At the edge of this binding site sat a serine, carried on a loop, with both its hydroxyl group and its backbone available for hydrogen bonds. It belonged to our target, a bacterial acetyltransferase, and the binder we started from was a 65-residue miniprotein. Every structure and effect I describe came from computation on the interface, and none was measured in an experiment.

The target sequence, which may be one domain of the enzyme: MARYFKKMVGTKCYLSPVNPDDFEKYTEWLNDPEISQNLLVNDKIFSLLKEKEILEDMAKNNDTTFTIVDVNTDKPLGNCSLNNVDNINQTATLGIFIGDKEYLSKGYGTEAMELLLDYGFNALNLQNIMLEVFDYNKRAIKAYEKVGCKVIGKRRQAKFFNNKRYDIIFMDILKDEFLNIRE

The starting binder: MKRYFAYKFFTKKLREISKDEYDDDMEFYFEEAHEALGRDEFSDEEIKAFAAKNYGQALIIVEEN

Predicted complex (target, then binder):
């Protein structure tokens, strides 16, 4: 049975270290086209065994990957992470998804992102956090802008999916842009 | 004359925004409410309540004489 820990707590969700016992749930999410179409790995198929190995590796070797958990039910909802953390330049890349379709469009992803950004800027002392998003994911782009992210560029036709090419949009956010530091 | 603002609860940041940005935000929250609740019609008050409750953002209009 999966067990979660309230590392960072919001009003709707909390972030917990990943639990490898969730491998069946993650496999379900990553093989669901409605979820996976918006993920960078949407061209890959994940077996139960493969996903368990990935989660075991994350739990062992990755301090900045979290399961998004519903604060009221303790139900696992998705995953978020700071990847490629560079402690010299104080930068990282953010990844996030909600895998439970009943929790889409209800602000859970936004709150999880806010919790993760707060952790990255305040606990890890990062200066710049970047993310990638496909040009067709208009809702995510707008949601990221409302969190404070800005579009910084695009890599044209860098994603091939369903026999068509799409641009990858790059967005970032600076520590001071996220934190409401008043003088 | 009207002035438009967005307040984000998590960061406690108040921003003055353009009417175009306000309209874009209202459209975004309408679309999210439609997906979340399965309804095709919402009053402006319902959309603003949805944004505040689910996304922690208050959209504010201030009328000036």
């Amino acid at each position: 049975m999966a067990r979660y820990f309230k590392k960072m707590v919001g009003t709707k969700c909390y972030l917990s270290p990943v639990n490898p016992d969730d491998f069946e749930k993650y496999t379900e999410w990553l093989n669901d086209p409605e979820i996976s179409q918006n993920l960078l790995v949407n061209d890959k198929i994940f077996s139960l065994l493969k996903e368990k190995e990935i989660l075991e590796d994350m739990a062992k070797n990755n301090d900045t990957t979290f399961t998004i958990v519903d604060v009221n039910t303790d139900k696992p909802l998705g995953n978020c992470s700071l990847n490629n953390v560079d402690n010299i330049n104080q930068t990282a890349t953010l990844g996030i998804f909600i895998g439970d379709k009943e929790y889409l469009s209800k602000g859970y992803g936004t709150e999880a992102m806010e919790l993760l950004l707060d952790y990255g800027f305040n606990a890890l002392n990062l200066q710049n956090i970047m993310l990638e998003v496909f040009d067709y994911n208009k809702r995510a782009i707008k949601a990221y802008e409302k969190v404070g992210c800005k579009v910084i560029g695009k890599r044209r036709q860098a994603k091939f999916f369903n026999n068509k090419r799409y641009d990858i949009i790059f967005m970032d956010i600076l520590k001071d842009e996220f934190l409401n530091i008043r003088e | 004359m009207k002035r438009y603002f967005a307040y984000k609860f998590f960061t406690k940041k108040l921003r003055e925004i353009s009417k175009d940005e306000y309209d874009d935000d209202m459209e975004f929250y309408f679309e999210e409410a439609h997906e979340a609740l399965g309804r095709d019609e919402f009053s402006d008050e319902e959309i603003k309540a949805f944004a505040a409750k689910n996304y922690g953002q208050a959209l504010i209009i201030v009328e000036e004489n």

That serine was Ser105. Beside its loop lay a target helix bearing Glu114, another bearing Arg139, Lys142, Ala143 and Lys146, and the tail around Phe178. The binder met this surface with two helices, two strands and a loop. Each variant was made from the best design up to that point, which I'll call the parent, and was compared with it.

## Variant 1: Lys53Met

Lys53Met made no real difference to predicted binding. This position, on the binder's second helix, only grazed the target's Lys12, and methionine did the same. Removing a positive charge near another lysine might sound helpful, but the two were probably too loosely associated for it to matter. The parent stayed.

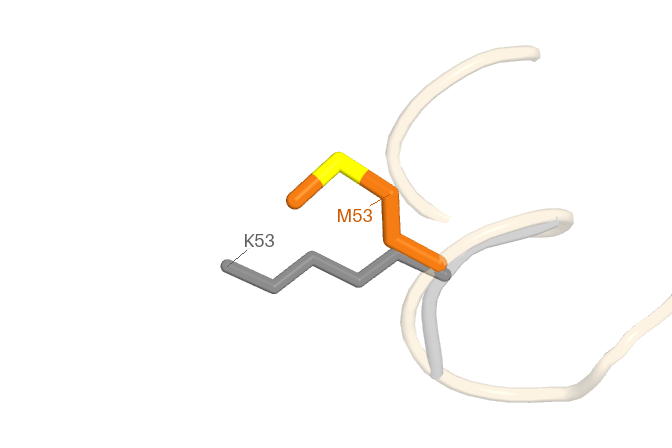
Lys53Met, with the old side chain in gray and the new one in orange; target residues, blue in these close-ups, are too distant to be drawn here. Throughout, dashed lines are the polar contacts of just the one model drawn; the text goes by what most predictions agree on, which may be fewer bonds.

## Variant 2: Phe28Leu

The binder with Phe28Leu was a far weaker predicted hit than the parent. Phe28, on the binder's first helix, had rested against the target's Lys142, Ala143 and Lys146. With leucine, the model could no longer place the binder reliably. An alanine flanked by the hydrocarbon stems of lysines can offer a shallow bed for a flat ring, and I infer that the smaller, branched leucine covered it poorly. The mutation was dropped.

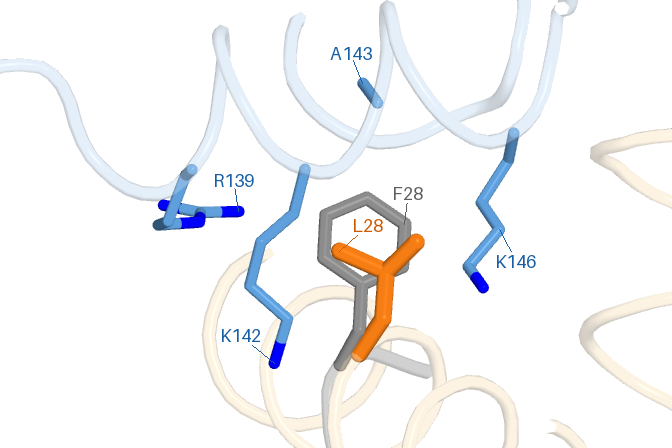
Phe28Leu beside the target's Arg139, Lys142, Ala143 and Lys146.

## Variant 3: Asp25Lys

After Asp25Lys, the computed affinity for the target was much lower. Asp25, about a turn earlier on the same helix, had lain against the target's Lys146 and formed a salt bridge with it. The variant had no dependable bound arrangement. This mutation both removed an attraction and put a long, positive side chain opposite a lysine, so repulsion or crowding may have mattered more than the missing bridge. The parent was retained.

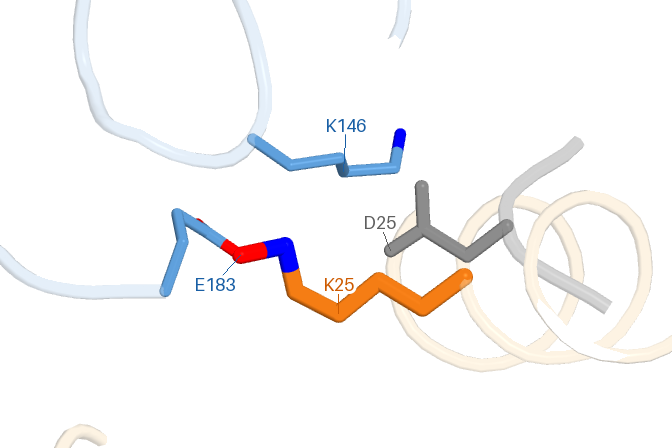
Asp25Lys with the target's Lys146 and Glu183.

## Variant 4: Ala36Ile

According to the model, Ala36Ile probably lowered affinity a great deal. Ala36, farther along the binder's first helix, had nestled against the target's Ser105 and Lys106, whereas isoleucine left the docking uncertain. Isoleucine branches right next to the backbone, and the likely trouble was bulk in a space that suited a methyl group. Alanine stayed.

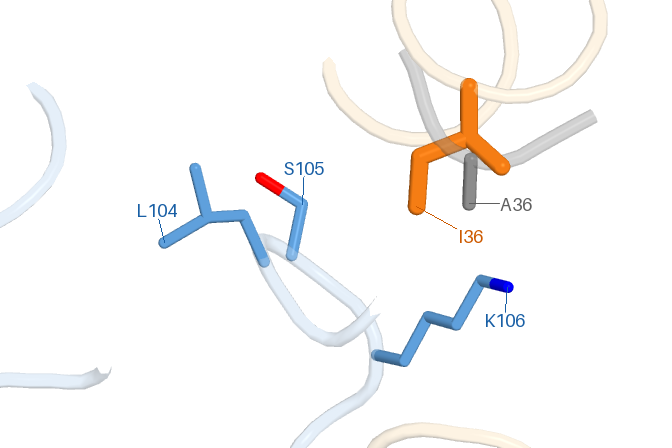
Ala36Ile next to the target's Leu104, Ser105 and Lys106.

## Variant 5: Phe28Tyr

For the Phe28Tyr variant, predicted binding remained about the same. Tyrosine lay against the target's Lys142, Ala143 and Lys146 just as phenylalanine had. Set beside the leucine result, this suggested that the aromatic ring was the useful feature, with the added hydroxyl tolerated but bringing no evident benefit. The parent kept its phenylalanine.

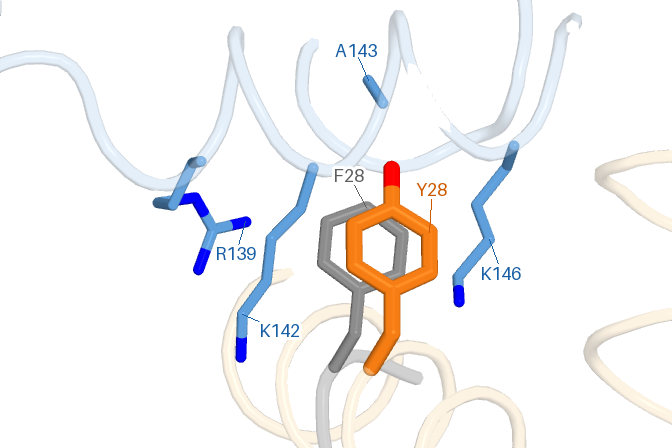
Phe28Tyr alongside the target's Arg139, Lys142, Ala143 and Lys146.

## Variant 6: Ala36Leu

With Ala36Leu in place, the binder plausibly bound worse in the model. Leucine still touched the target's Lys106 but no longer Ser105. The binder's Tyr55 also lost its hydrogen bond to the Ser105 backbone, and Glu32 took over from Glu35 in leaning on the target's Arg139. The penalty was milder than with isoleucine, but both results suggested that a larger side chain here disturbed the fit against the loop. Leucine was not kept.

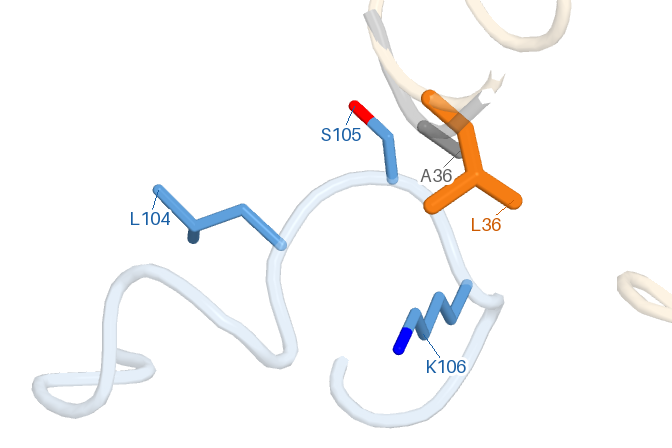
Ala36Leu facing the target's Leu104, Ser105 and Lys106.

## Variant 7: Phe28Ile and Gln57Trp

Phe28Ile and Gln57Trp together made predicted binding far weaker. The first removed the ring from the target's Lys142, Ala143 and Lys146. The second enlarged a residue on the binder's third strand that had no steady contact with the target. No convincing complex emerged. Losing the ring would fit the leucine result, although the tryptophan could also have contributed, and both were discarded.

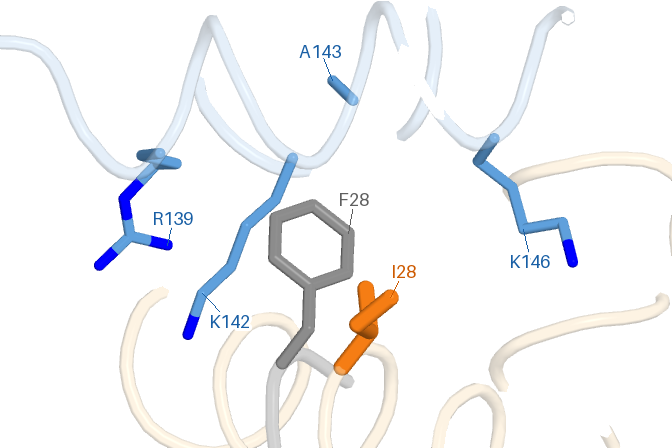
Phe28Ile, one mutation of the pair, near the target's Arg139, Lys142, Ala143 and Lys146.

## Variant 8: Phe50Tyr

The binder with Phe50Tyr was a stronger predicted hit than the parent. Phe50, on the binder's second helix, had only brushed the target's Ser105, while tyrosine made a hydrogen bond to that residue's backbone. A hydroxyl lets an aromatic ring reach a polar partner with little change in shape. That may have helped in this setting, though one comparison could not show that the binder depended on it. This variant became the parent.

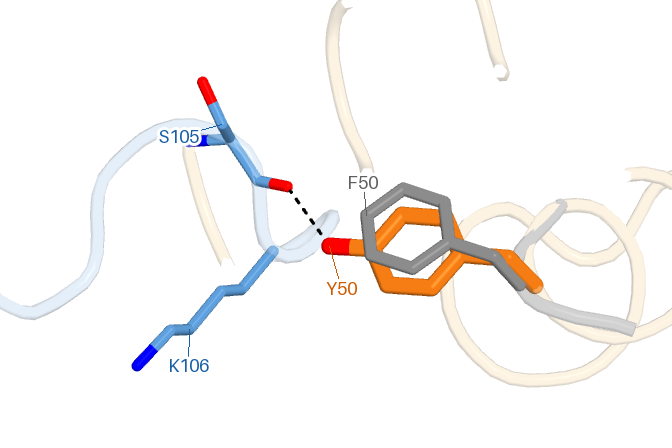
Phe50Tyr with the target's Ser105 and Lys106.

## Variant 9: Tyr29Trp

After Tyr29Trp, the modelled affinity was lower. Both rings, projecting from the binder's first helix, touched the target's Lys146, so the differences lay elsewhere. The binder's Lys8 exchanged its salt bridge with the target's Glu114 for hydrogen bonds to the backbone of Lys146 and Val147. The binder's Lys13 lost its bond to the backbone of the target's Glu177. Perhaps the larger ring shifted the binder into a less favorable position. Tyrosine stayed.

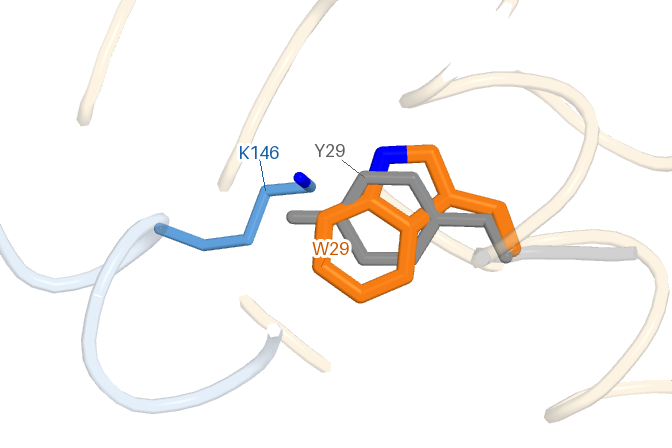
Tyr29Trp against the target's Lys146.

## Variant 10: Lys8Arg

In the model, Lys8Arg probably raised affinity. From the binder's first strand, lysine had formed a salt bridge with the target's Glu114, and arginine kept it. The contacts alone therefore did not explain the gain. Arginine's longer reach and flat guanidinium group may simply have met the carboxylate better. Arg8 joined Tyr50 in the new parent.

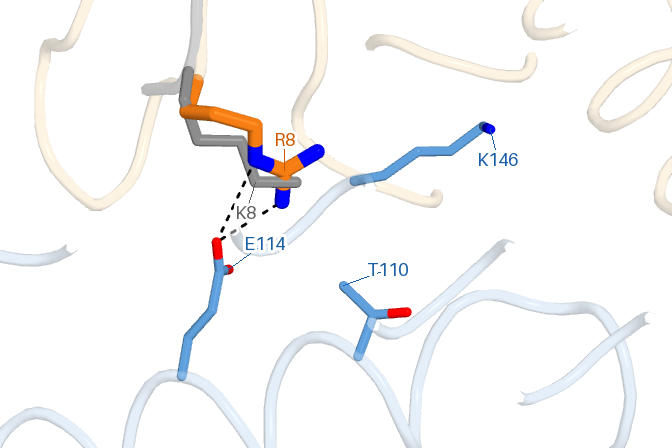
Lys8Arg among the target's Thr110, Glu114 and Lys146.

## Variant 11: Arg8Tyr and Tyr55Trp

For the variant with Arg8Tyr and Tyr55Trp, computed binding deteriorated sharply. Arg8 had supplied the charge opposite the target's Glu114. Tyr55, on the binder's second helix, had bonded to the target's Ser105 backbone and fitted against Ser105, Lys106, Gly107 and Thr110. With both replaced, the model found no trustworthy placement. Tyrosine has no positive charge to offer, and tryptophan trades a hydroxyl for bulk, so either could have been responsible. Neither was carried forward.

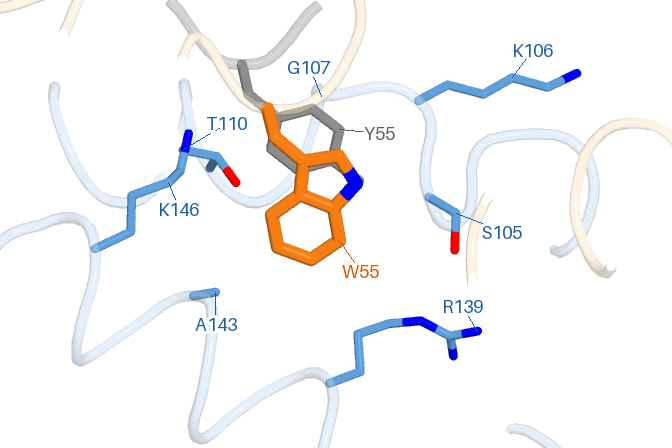
Tyr55Trp, one mutation of the pair, with target residues including Ser105, Lys106, Gly107 and Thr110.

## Variant 12: Lys13Arg and Glu32Gly

With Lys13Arg and Glu32Gly in place, the binder was expected to bind far worse. Lys13, on the binder's second strand, had bonded to the backbone of the target's Asp176 and Glu177 and touched Asn180. Arginine kept only the Glu177 bond. Glu32, on the first helix, had linked the target's Ser105 and Arg139, by hydrogen bond and salt bridge respectively, while glycine hardly reached either. The binder's Ala36 also slipped off Ser105.

New contacts appeared, including salt bridges from the binder's Asp24 to the target's Lys142 and from Glu31 to Arg139, but evidently did not compensate. I suspect the missing glutamate, though it was never tested alone. The parent stood.

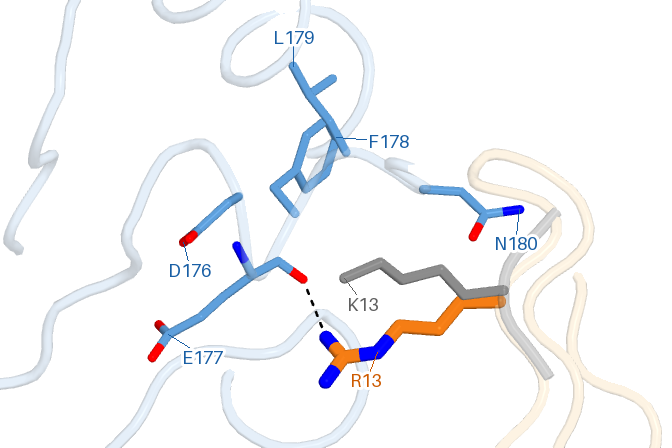
Lys13Arg, one mutation of the pair, beside the target's tail from Asp176 to Asn180.

## Variant 13: Thr11Asp and Lys12Glu

Thr11Asp and Lys12Glu, both in the binder, made modelled binding much weaker. Thr11, in a loop, had touched the target's Phe178, whereas aspartate lay against Arg182 and hydrogen-bonded to it. Next door on the second strand, the backbone of Lys12 had bonded to the target's Asn180, and glutamate made no lasting contact.

The binder's Phe10 also left the target's Leu115 and Asp118, and Lys13 lost its bond to Asp176. Modest gains by the binder's Glu35 and Asn54 did not make up for this. The added negative charge may have unsettled this partly hydrophobic patch, but the two mutations could not be separated, and both were dropped.

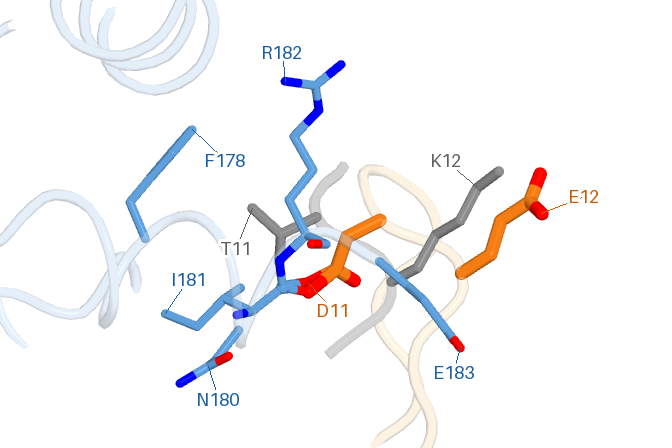
Thr11Asp and Lys12Glu near the target's Phe178, Asn180 and Arg182.

## Variant 14: Asp25Gly and Glu35Arg

The binder with Asp25Gly and Glu35Arg was a stronger predicted hit than the parent. Both positions were on its first helix. Glycine gave up the salt bridge to the target's Lys146, and the binder's Tyr29 lost contact with that lysine too. Glu35 had only skimmed the target's Ser105 and Arg139 in this parent, while arginine settled against Arg139 despite their like charges. The binder's Lys13 gained a hydrogen bond to the backbone of the target's Leu179.

Arginines can stack their flat ends, and the binder's nearby Glu32 might have eased the repulsion, but the contacts gave no clear explanation and neither mutation could take the credit alone. The Asp25 bridge was dispensable here, which suggested that the earlier lysine had done harm through its own charge or size. Both mutations passed into the new parent.

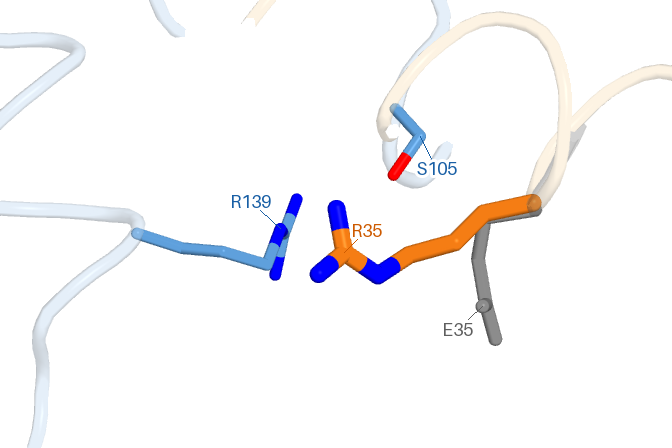
Glu35Arg, one mutation of the pair, with the target's Ser105 and Arg139.

## Variant 15: Arg8Asn

After Arg8Asn, the predicted affinity was far lower. Arginine had held the salt bridge to the target's Glu114, and with short, neutral asparagine the binder had no well-defined position. Because this mutation came alone, it was good evidence that the first strand needed a long, positive side chain here. Arg8 stayed.

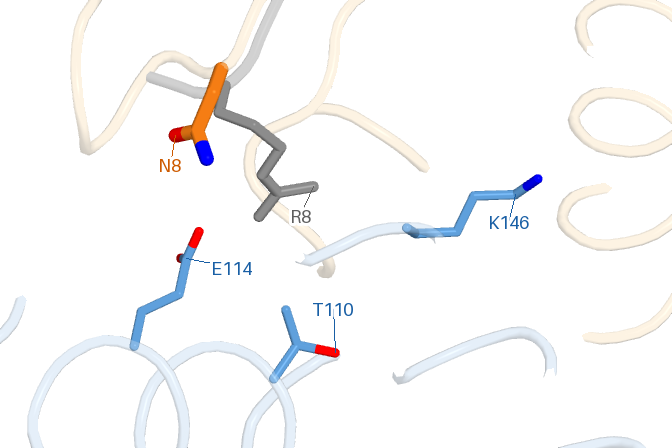
Arg8Asn laid onto the earlier design's pose, with the target's Thr110, Glu114 and Lys146.

## Variant 16: Tyr50Phe

By the model's account, Tyr50Phe probably left affinity about where it was. This reversal removed the hydrogen bond to the target's Ser105 backbone and left only a glancing contact, while the binder's Asn54 came to rest on the target's Lys106. The hydroxyl's earlier advantage thus seemed to depend on its surroundings, and the new contact may have offset its loss. The parent kept Tyr50.

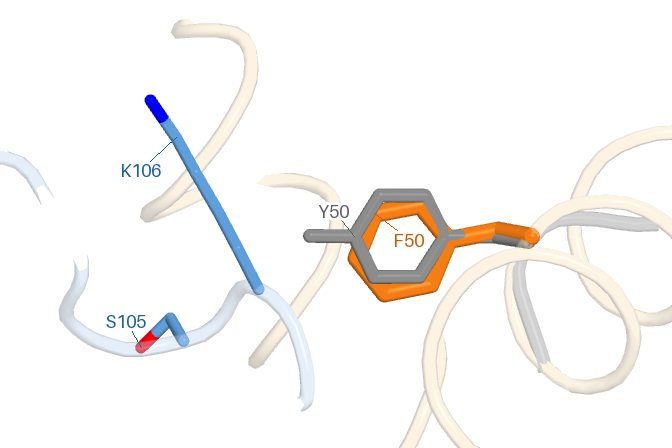
Tyr50Phe beside the target's Ser105 and Lys106.

## The resulting binder

The best design overall was variant 14, carrying Lys8Arg, Asp25Gly, Glu35Arg and Phe50Tyr. It was predicted to bind far better than the starting design, with a confidently modelled interface.

Its sequence: MKRYFAYRFFTKKLREISKDEYDDGMEFYFEEAHRALGRDEFSDEEIKAYAAKNYGQALIIVEEN

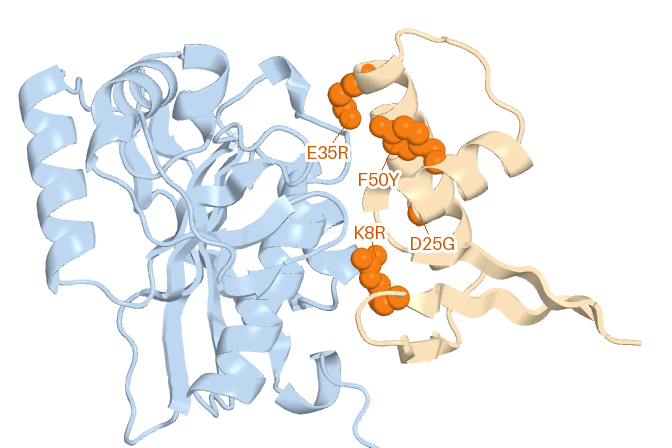
The whole final complex, with the target in pale blue, the binder in pale orange and the side chains that differ from the start as orange spheres.

So what did this target want? The predictions favored a long, positive side chain at binder position 8, preferably arginine, opposite the target's Glu114. They favored phenylalanine or tyrosine at 28, over the target's Lys142, Ala143 and Lys146, and a small alanine at 36, against the Ser105 loop.

The best design also kept the binder's Glu32 between the target's Ser105 and Arg139, Tyr55 along that loop, Phe10 and Thr11 on the target's Phe178, and Lys12 and Lys13 bonded to the tail. These looked worth preserving, although Phe10 was never mutated and the others were changed only in pairs. Tyrosine at 50 helped in one setting and was optional in another, and glycine at 25 and arginine at 35 were supported only together.

The predictions argued against a short, neutral residue at 8, lysine at 25, branched aliphatic residues at 28 or 36, tryptophan at 29, and a pair of acidic residues at 11 and 12.